The surface covered by this minibinder is formed by an extended N-terminal segment, a short helix and the neighboring β-strands of its target, a cyanophage baseplate Pam3 plug gp18 domain-containing protein from Bacillota. It offers hydrophobic side chains, accessible backbone groups and several charged residues.

Target sequence: MRDRIIVKKELIPYGFNIALGKDKFNMRFAYNKRADLFTVSLYRDGKLLCHAEPIVYGVPLFRDIYESGVFPMPDIVPLDESGQEQAVTWENFGETVFLTIDNGK

Starting binder, 79 residues: GETVEVRAGGLTATVTITRDEDADEYVLDIEIIDPAPSAADASQLLNNAALERLQDRLLAIKRALDAGEDPEGLYEDDD

Modelled complex:
């Protein structure tokens, strides 16, 4: 079982501080009912690094805007490790599909 | 809305509670959990366990409010 970031969808919108690698970040989650789409905003030291990044199955977060030393070092990928799910939905997020952390690639 | 402090797993959250009359539910506006989970080693599991405990407590509070129950006993970790 890989490490993961636990999000309780019923609490969304909400956020929390979390250590990722050796650095501290704040992640704030939102949900768009019309699109059935979760998003996450990322902060460091009170500064917004990424607003409303879509949480898409199998797509590493923040990949397109990643900067070494600024963004979280681990890859964070929404996945169902059993391989049965194919998308992030309201029904499966935090139940079978999790934000998995890949420290070792 | 009413603002309360919730403690669990060694973490603290500030929570603003508002009633959404149209949706007939309570909405929790949760502000930064303090102190932040520690990154003392390479594993995220210890940080996630404390954070998950606080999140489960917050969810229990929301469910109690939506059921018309008094959540006050849930604001602090008795364990």
């Amino acid at each position: 079982m890989r490490d993961r970031i636990i999000v309780k969808k019923e609490l969304i919108p909400y956020g929390f501080n979390i250590a990722l690698g050796k650095d501290k970040f704040n992640m704030r989650f939102a949900y768009n009912k019309r699109a059935d789409l979760f998003t996450v905003s990322l902060y460091r030291d009170g500064k917004l690094l990424c607003h409303a990044e879509p949480i898409v199955y199998g797509v590493p977060l923040f990949r397109d805007i990643y900067e070494s030393g600024v963004f979280p070092m681990p890859d964070i990928v929404p996945l169902d490790e059993s391989g049965q799910e194919q998308a992030v939905t309201w029904e499966n997020f935090g139940e079978t599909v999790f934000l998995t952390i890949d420290n070792g690639k | 809305g009413e603002t309360v402090e919730v403690r669990a797993g060694g973490l603290t959250a500030t929570v603003t509670i508002t009633r959404d009359e149209d949706a007939d539910e309570y909405v929790l506006d949760i502000e930064i959990i303090d102190p932040a989970p520690s990154a003392a080693d390479a594993s995220q599991l210890l940080n996630n366990a404390a954070l998950e405990r606080l999140q489960d407590r917050l969810l229990a509070i929301k469910r109690a409010l939506d059921a018309g129950e008094d959540p006050e006993g849930l604001y602090e970790d008795d364990d």

All structures and effects described here are predictions from models, and none has been checked by experiment.

In the starting design, the binder's third strand places Ile30 against target Leu11 and Tyr14 and pairs Asp29 with target Arg28. Its second helix rests on target Ile6, Lys8, Glu10, Leu11, Tyr14 and Phe16. Each variant is made from, and compared with, the best design up to that point, called the parent sequence.

L45E puts a charge in the binder's first helix, where Leu45 has no lasting contact with the target. Compared with the parent sequence, it is predicted to preserve affinity. Glu45 finds no partner either, which probably explains why so different a side chain matters so little. The substitution is not retained.

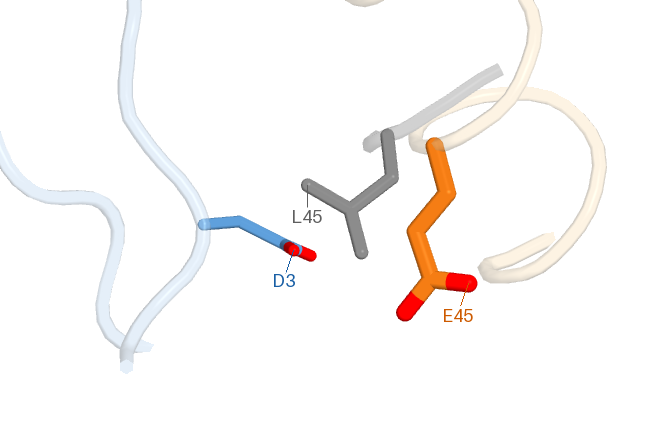
L45E near target Asp3, with the old side chain gray, the new one orange and target residues blue, as in all the close-ups. Dashes in these pictures mark polar contacts in a single prediction; the discussion ignores those that don't recur across predictions.

L28K/D56A alters binder Leu28, a strand residue that grazes target Pro13, and Asp56, a helix residue that forms a salt bridge with target Lys8. The prediction classifies the pair as affinity-reducing. Lys28 still grazes Pro13, Ala56 makes no stable contact, and binder Lys62 now meets target Glu10. The lost charge pair may contribute, as may the loss of a hydrophobic side chain from the strand, but the two cannot be separated. The parent sequence stands.

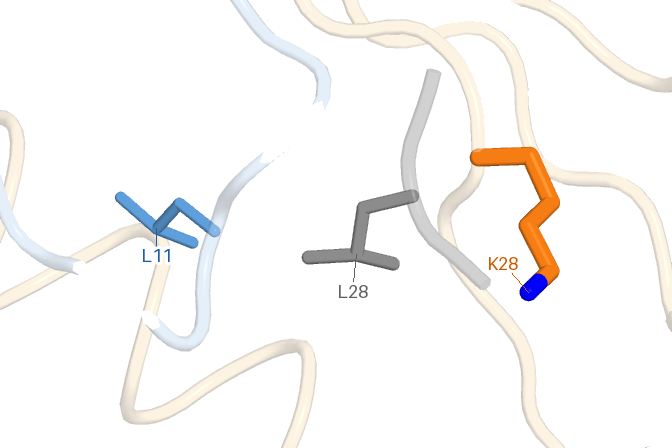
L28K, shown with target Leu11.

N48S shortens a binder loop residue, Asn48, that hydrogen-bonds to the backbone of target Arg4. The model output is essentially unaltered binding. Ser48 loses that bond and the binder shifts, giving up the salt bridge from its Glu52 to target Lys8. Binder Ile30 gains a backbone hydrogen bond with target Asn17, Glu31 pairs with target Lys24, and Leu46 meets target Ile5. These gains and losses may cancel, and Asn48 is kept.

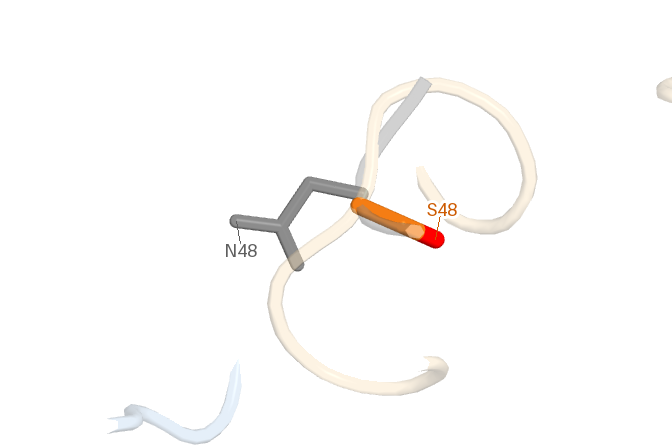
N48S, with the old binder superimposed on the new pose.

L45E/N47L changes two residues of the binder's first helix, neither in sustained contact with the target. Affinity is predicted to stay about the same. Glu45 remains free and Leu47 only brushes target Ala19. In a shifted pose, binder Asp34 pairs with target Lys24 and binder Gln44 reaches target Ala19 and Gly21, perhaps offsetting the loss of the bridge from binder Glu52 to target Lys8. Neither substitution is carried forward.

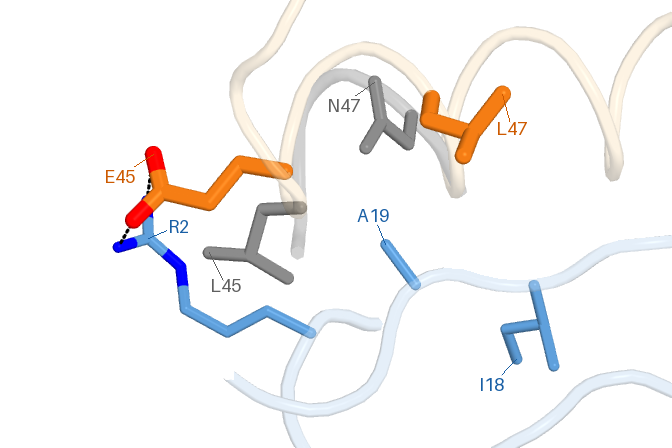
L45E/N47L with target Arg2, Ile18 and Ala19, the old binder superimposed on the new pose.

E52Y/Q55D lies in the binder's second helix. Glu52 contacts target Ile6 and pairs with Lys8, while Gln55 lies against target Lys8, Leu11 and Tyr14 and hydrogen-bonds to Tyr14 and the Ile6 backbone. The computed classification is affinity-neutral. Tyr52 keeps only the packing with Ile6, Asp55 only that with Lys8, and binder Asp56 loses its salt bridge. Compensation may come from binder Glu25, Leu28 and Asp29, which newly engage target Pro13, Gly15 and Asn26, respectively. The parent sequence is unchanged.

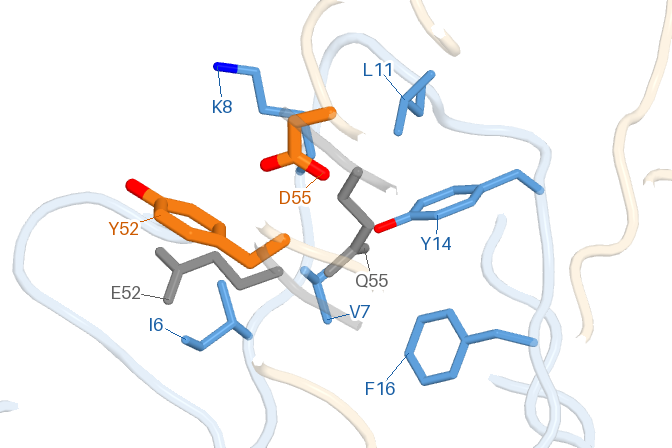
E52Y/Q55D among target Ile6, Val7, Lys8, Leu11, Tyr14 and Phe16.

I32T replaces an isoleucine in the binder's third strand that makes glancing contact with target Asn17. The model returns improved binding. Thr32 touches Asn17 just as lightly, but the backbone of binder Ile33 now hydrogen-bonds to that residue, and binder Pro37 forms a backbone hydrogen bond with target Ala19. Threonine keeps the β-branching that suits a strand, and its smaller, more polar side chain may let the adjoining backbone settle against the target. This variant becomes the parent sequence.

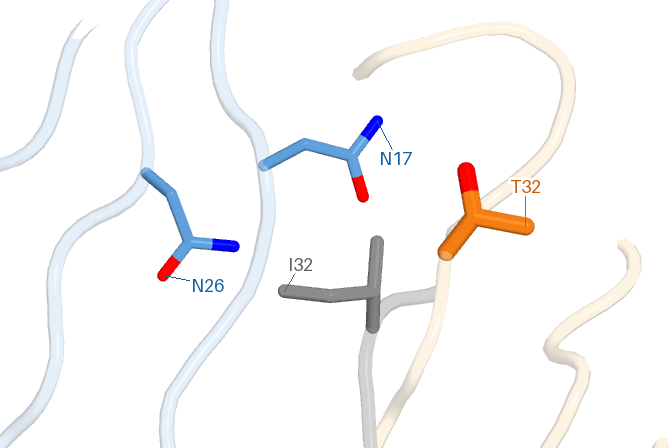
I32T beside target Asn17 and Asn26.

N48A removes the amide of binder Asn48, the loop residue hydrogen-bonded to the backbone of target Arg4. It is predicted to preserve the affinity of the new parent sequence. Ala48 only skims target Arg4 and Ile6, suggesting that the hydrogen bond is worth little, as is common where water can take its place. Alanine is not adopted.

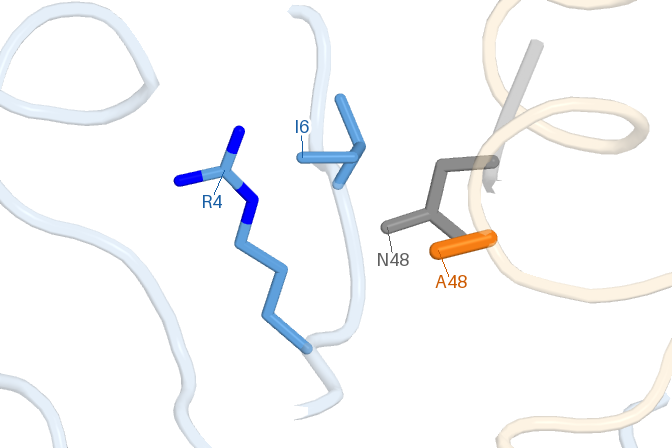
N48A, shown with target Arg4 and Ile6.

N48V exchanges the same asparagine, with its bond to target Arg4, for a branched hydrophobic residue. The modelled effect is classed as affinity-neutral. Val48 rests against Arg4 without the hydrogen bond. Together with serine and alanine, this implies a position tolerant of small side chains, whether polar or not. Asn48 stays.

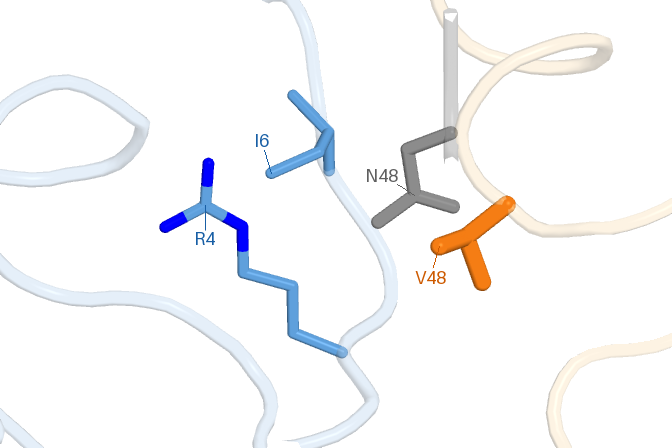
N48V, shown with target Arg4 and Ile6.

S38K/D41T alters the loop after the binder's third strand, where Ser38 lightly touches target Ala19 and Asp41 has no regular partner. The model output is improved binding. Thr41 packs against target Asp3, Lys38 grazes target Ile18 and Ala19, and binder Pro37 gains contact with Ile18. Removing a carboxylate near Asp3 may relieve repulsion and help seat the loop, although neither substitution is tested alone. Both enter the parent sequence.

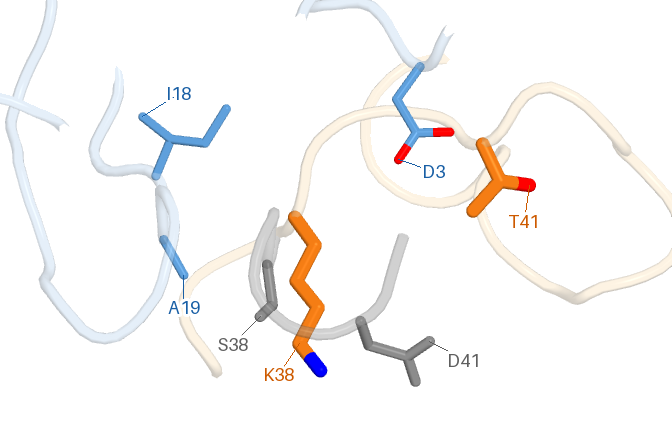
S38K/D41T with target Asp3, Ile18 and Ala19.

A49G/A50D changes two alanines at the start of the binder's second helix, one in the loop and one helical, neither steadily touching the target. The pair is predicted to reduce affinity greatly. The new residues make no stable contact either. Binder Leu45 gains target Ile6, but Ile33, Pro37 and Leu51 lose their respective interactions with target Asn17, Ile18 and Phe16. The damage appears indirect, perhaps through altered positioning of the helix, and the variant is discarded.

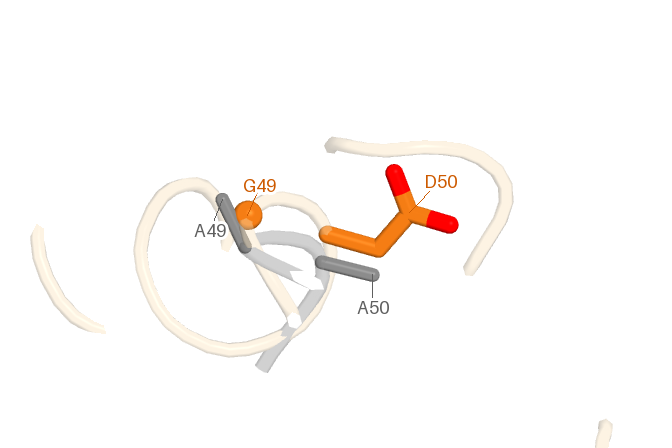
A49G/A50D, with the old binder superimposed on the new pose.

I33Q/A42T replaces binder Ile33, whose backbone bonds to target Asn17, and Ala42 of the first helix, which lies against target Met1 and bonds through its backbone to Asp3. The prediction is strongly affinity-reducing. Neither new residue holds a contact, and the binder shifts. Despite new contacts elsewhere, its Ala36 leaves target Lys24 and its Pro37 no longer packs with target Asn17 and Ile18. Glutamine may support the strand less well, or threonine may crowd a site suited to alanine. Both are dropped.

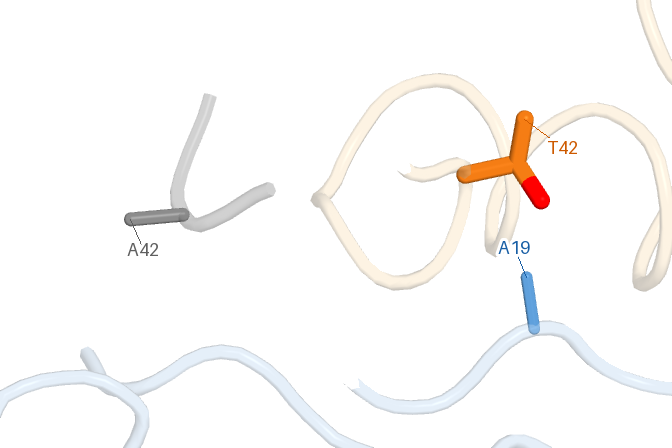
A42T near target Ala19, the old binder superimposed on the new pose.

P37N/A39E falls in the binder loop where Pro37 lies on target Asn17 and Ile18 and bonds to the Ala19 backbone, and where Ala39 is loosely surrounded by target Arg4, Ile5, Ile18, Ala19 and Ile101. The model reports severely impaired binding. Both positions disengage, the pose moves, and binder Ile33, Ala36 and Arg63 lose interactions, although Val27 gains target Pro13. Proline's rigidity plausibly shapes the loop, and glutamate may fit poorly among the isoleucines. The parent sequence is retained.

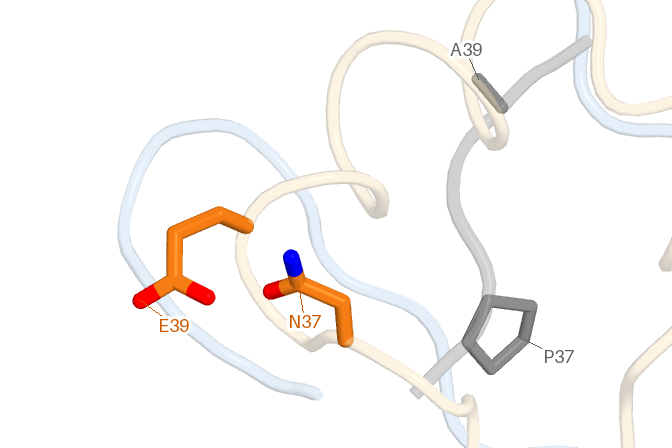
P37N/A39E, with the old binder superimposed on the new pose.

N47L/A49G changes Asn47 in the binder's first helix and Ala49 in the following loop, both without persistent target contacts. It is predicted to enhance affinity. Leu47 and Gly49 also lack such contacts, so the interface does not explain the gain. Leucine's helical preference and glycine's freedom in turns might favor the bound shape. The result also points to Asp50 as the likelier liability in A49G/A50D. Both Leu47 and Gly49 are carried forward.

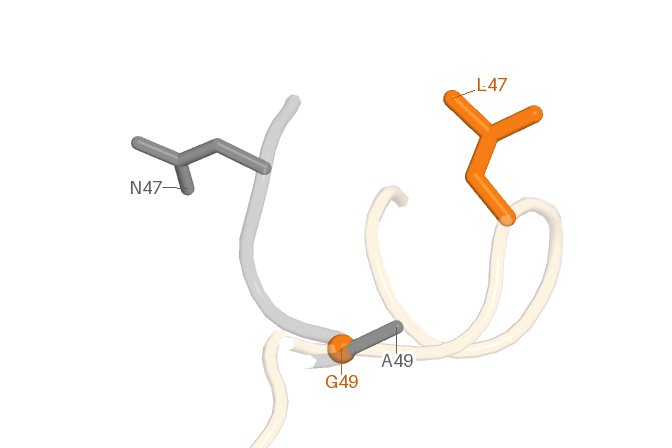
N47L/A49G, with the old binder superimposed on the new pose.

A40Y enlarges binder Ala40, a loop residue sharing a backbone hydrogen bond with target Arg4. Its computed class is affinity-neutral. Tyr40 keeps the bond, which needs no particular side chain, and adds packing against Arg4, while binder Leu45 loses contact with target Met1. The exchange seems about even, and alanine remains.

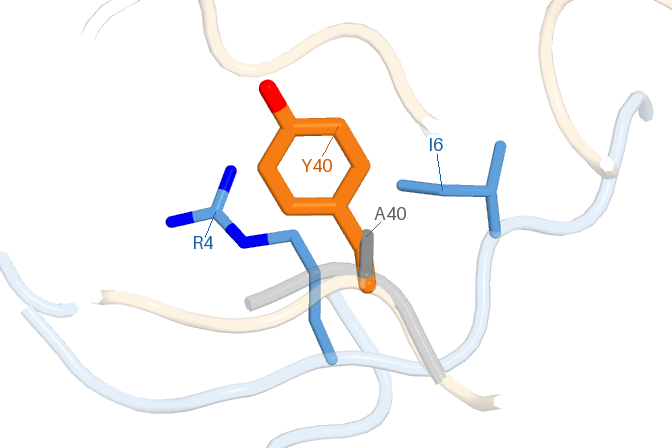
A40Y beside target Arg4 and Ile6.

A36I/Q55S alters binder Ala36, a loop residue resting on target Lys24, and helical Gln55, which contacts target Lys8 and hydrogen-bonds to Tyr14 and the Ile6 backbone. Modelled binding is greatly impaired. Ile36 disengages and Ser55 keeps only Lys8. The shifted binder gains the contacts around its third strand seen with E52Y/Q55D, but Ile33 and Pro37 lose interactions with target Asn17 and Ile18. Since that earlier variant tolerates losing the Gln55 hydrogen bonds, bulk at position 36 is a plausible but unproven cause. Neither substitution is kept.

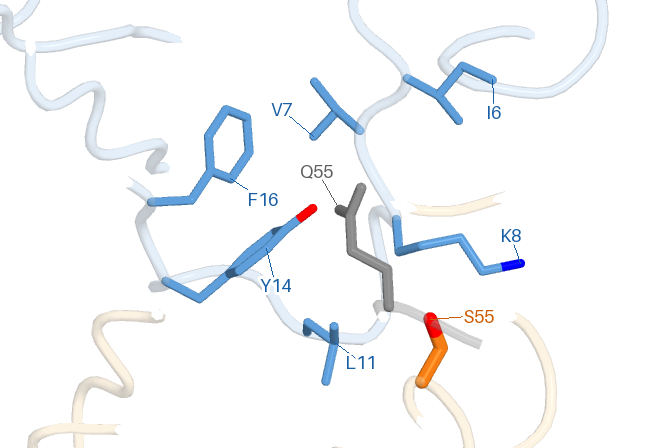
Q55S with target Ile6, Val7, Lys8, Leu11, Tyr14 and Phe16, the old binder superimposed on the new pose.

T32Q/E52W enlarges binder Thr32, which grazes target Asn17, and Glu52, which contacts target Ile6 and pairs with Lys8. Affinity is predicted to fall sharply. The binder cannot be placed reliably, so no new contacts can be assigned. Other variants lose the Glu52 salt bridge at little cost, which suggests that tryptophan's bulk or the loss of β-branching at position 32 matters more. The variant is set aside.

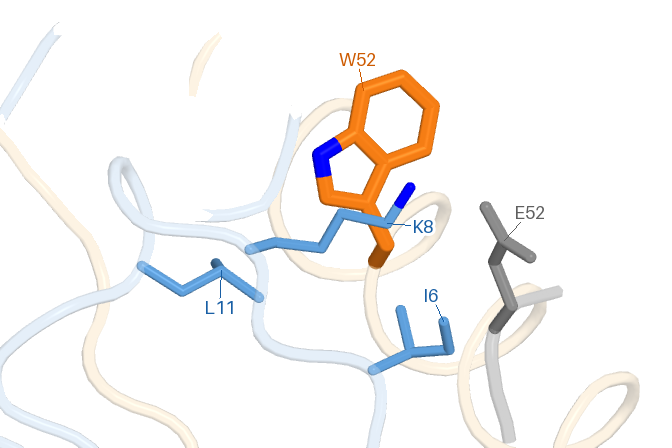
E52W with target Ile6, Lys8 and Leu11, the variant superimposed on the pose of the parent sequence.

D29R/A40G reverses the charge of binder Asp29, the strand residue paired with target Arg28, and removes the methyl group of Ala40, whose backbone bonds to target Arg4. The predicted classification is strongly affinity-reducing. No trustworthy binding arrangement emerges. Repulsion between Arg29 and target Arg28 is a reasonable inference, and glycine may also loosen the loop. The parent sequence stays.

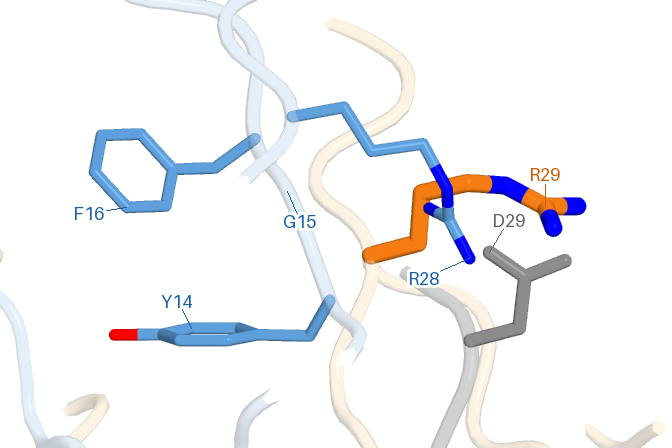
D29R with target Tyr14, Gly15, Phe16 and Arg28, the variant superimposed on the pose of the parent sequence.

The best design overall carries I32T/S38K/D41T/N47L/A49G. It is predicted to bind far better than the starting design, and its interface is modelled with confidence.

Final sequence: GETVEVRAGGLTATVTITRDEDADEYVLDIETIDPAPKAATASQLLLNGALERLQDRLLAIKRALDAGEDPEGLYEDDD

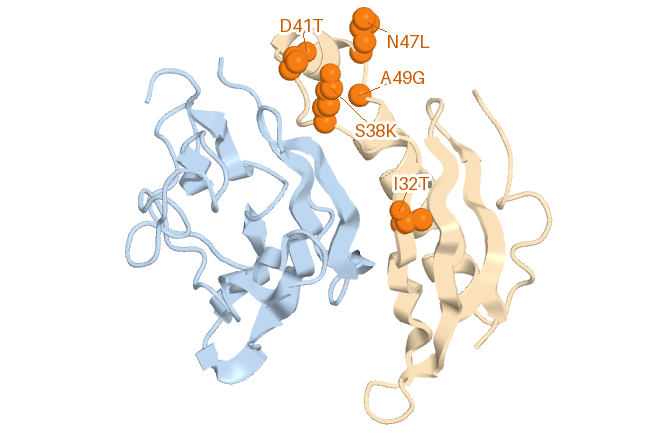
The final complex, with the target pale blue, the binder pale orange and side chains that differ from the start as orange spheres.

The predictions favor a binder that holds this target with a strand, a loop and a helix together. On the strand, they favor an acidic residue at position 29 opposite target Arg28, a hydrophobic one at 30 against target Tyr14, and small, β-branched threonine at 32, with the Ile33 backbone bonded to target Asn17. In the loop, they favor proline at 37 on target Asn17 and Ile18, alanines at 36 and 39, and lysine at 38 together with neutral threonine at 41 beside target Asp3. Backbone hydrogen bonds from positions 37 and 40 fasten this loop to target Ala19 and Arg4.

On the second helix, the favored design sets leucines 51, 58 and 59 against the surface formed by target Phe16 and Leu11. Acidic residues at 52 and 56 meet target Lys8, Gln55 bonds to target Ile6 and Tyr14, and basic residues at 62 and 63 face target Glu10. The polar contacts at 52 and 55 appear exchangeable, position 48 accepts several small residues, and Leu47 with Gly49 is favored without direct contact.

The changes to avoid are all inferred from paired substitutions. They are charge reversal at 29, larger side chains at 36, 39 or 42, replacement of Pro37, glutamine at 32 or 33, aspartate at 50, tryptophan at 52, and lysine at 28 combined with alanine at 56. Wherever a large predicted loss leaves an interpretable structure, the binder has lost contacts with target Asn17 and Ile18, so the predictions most consistently favor preserving that part of the interface.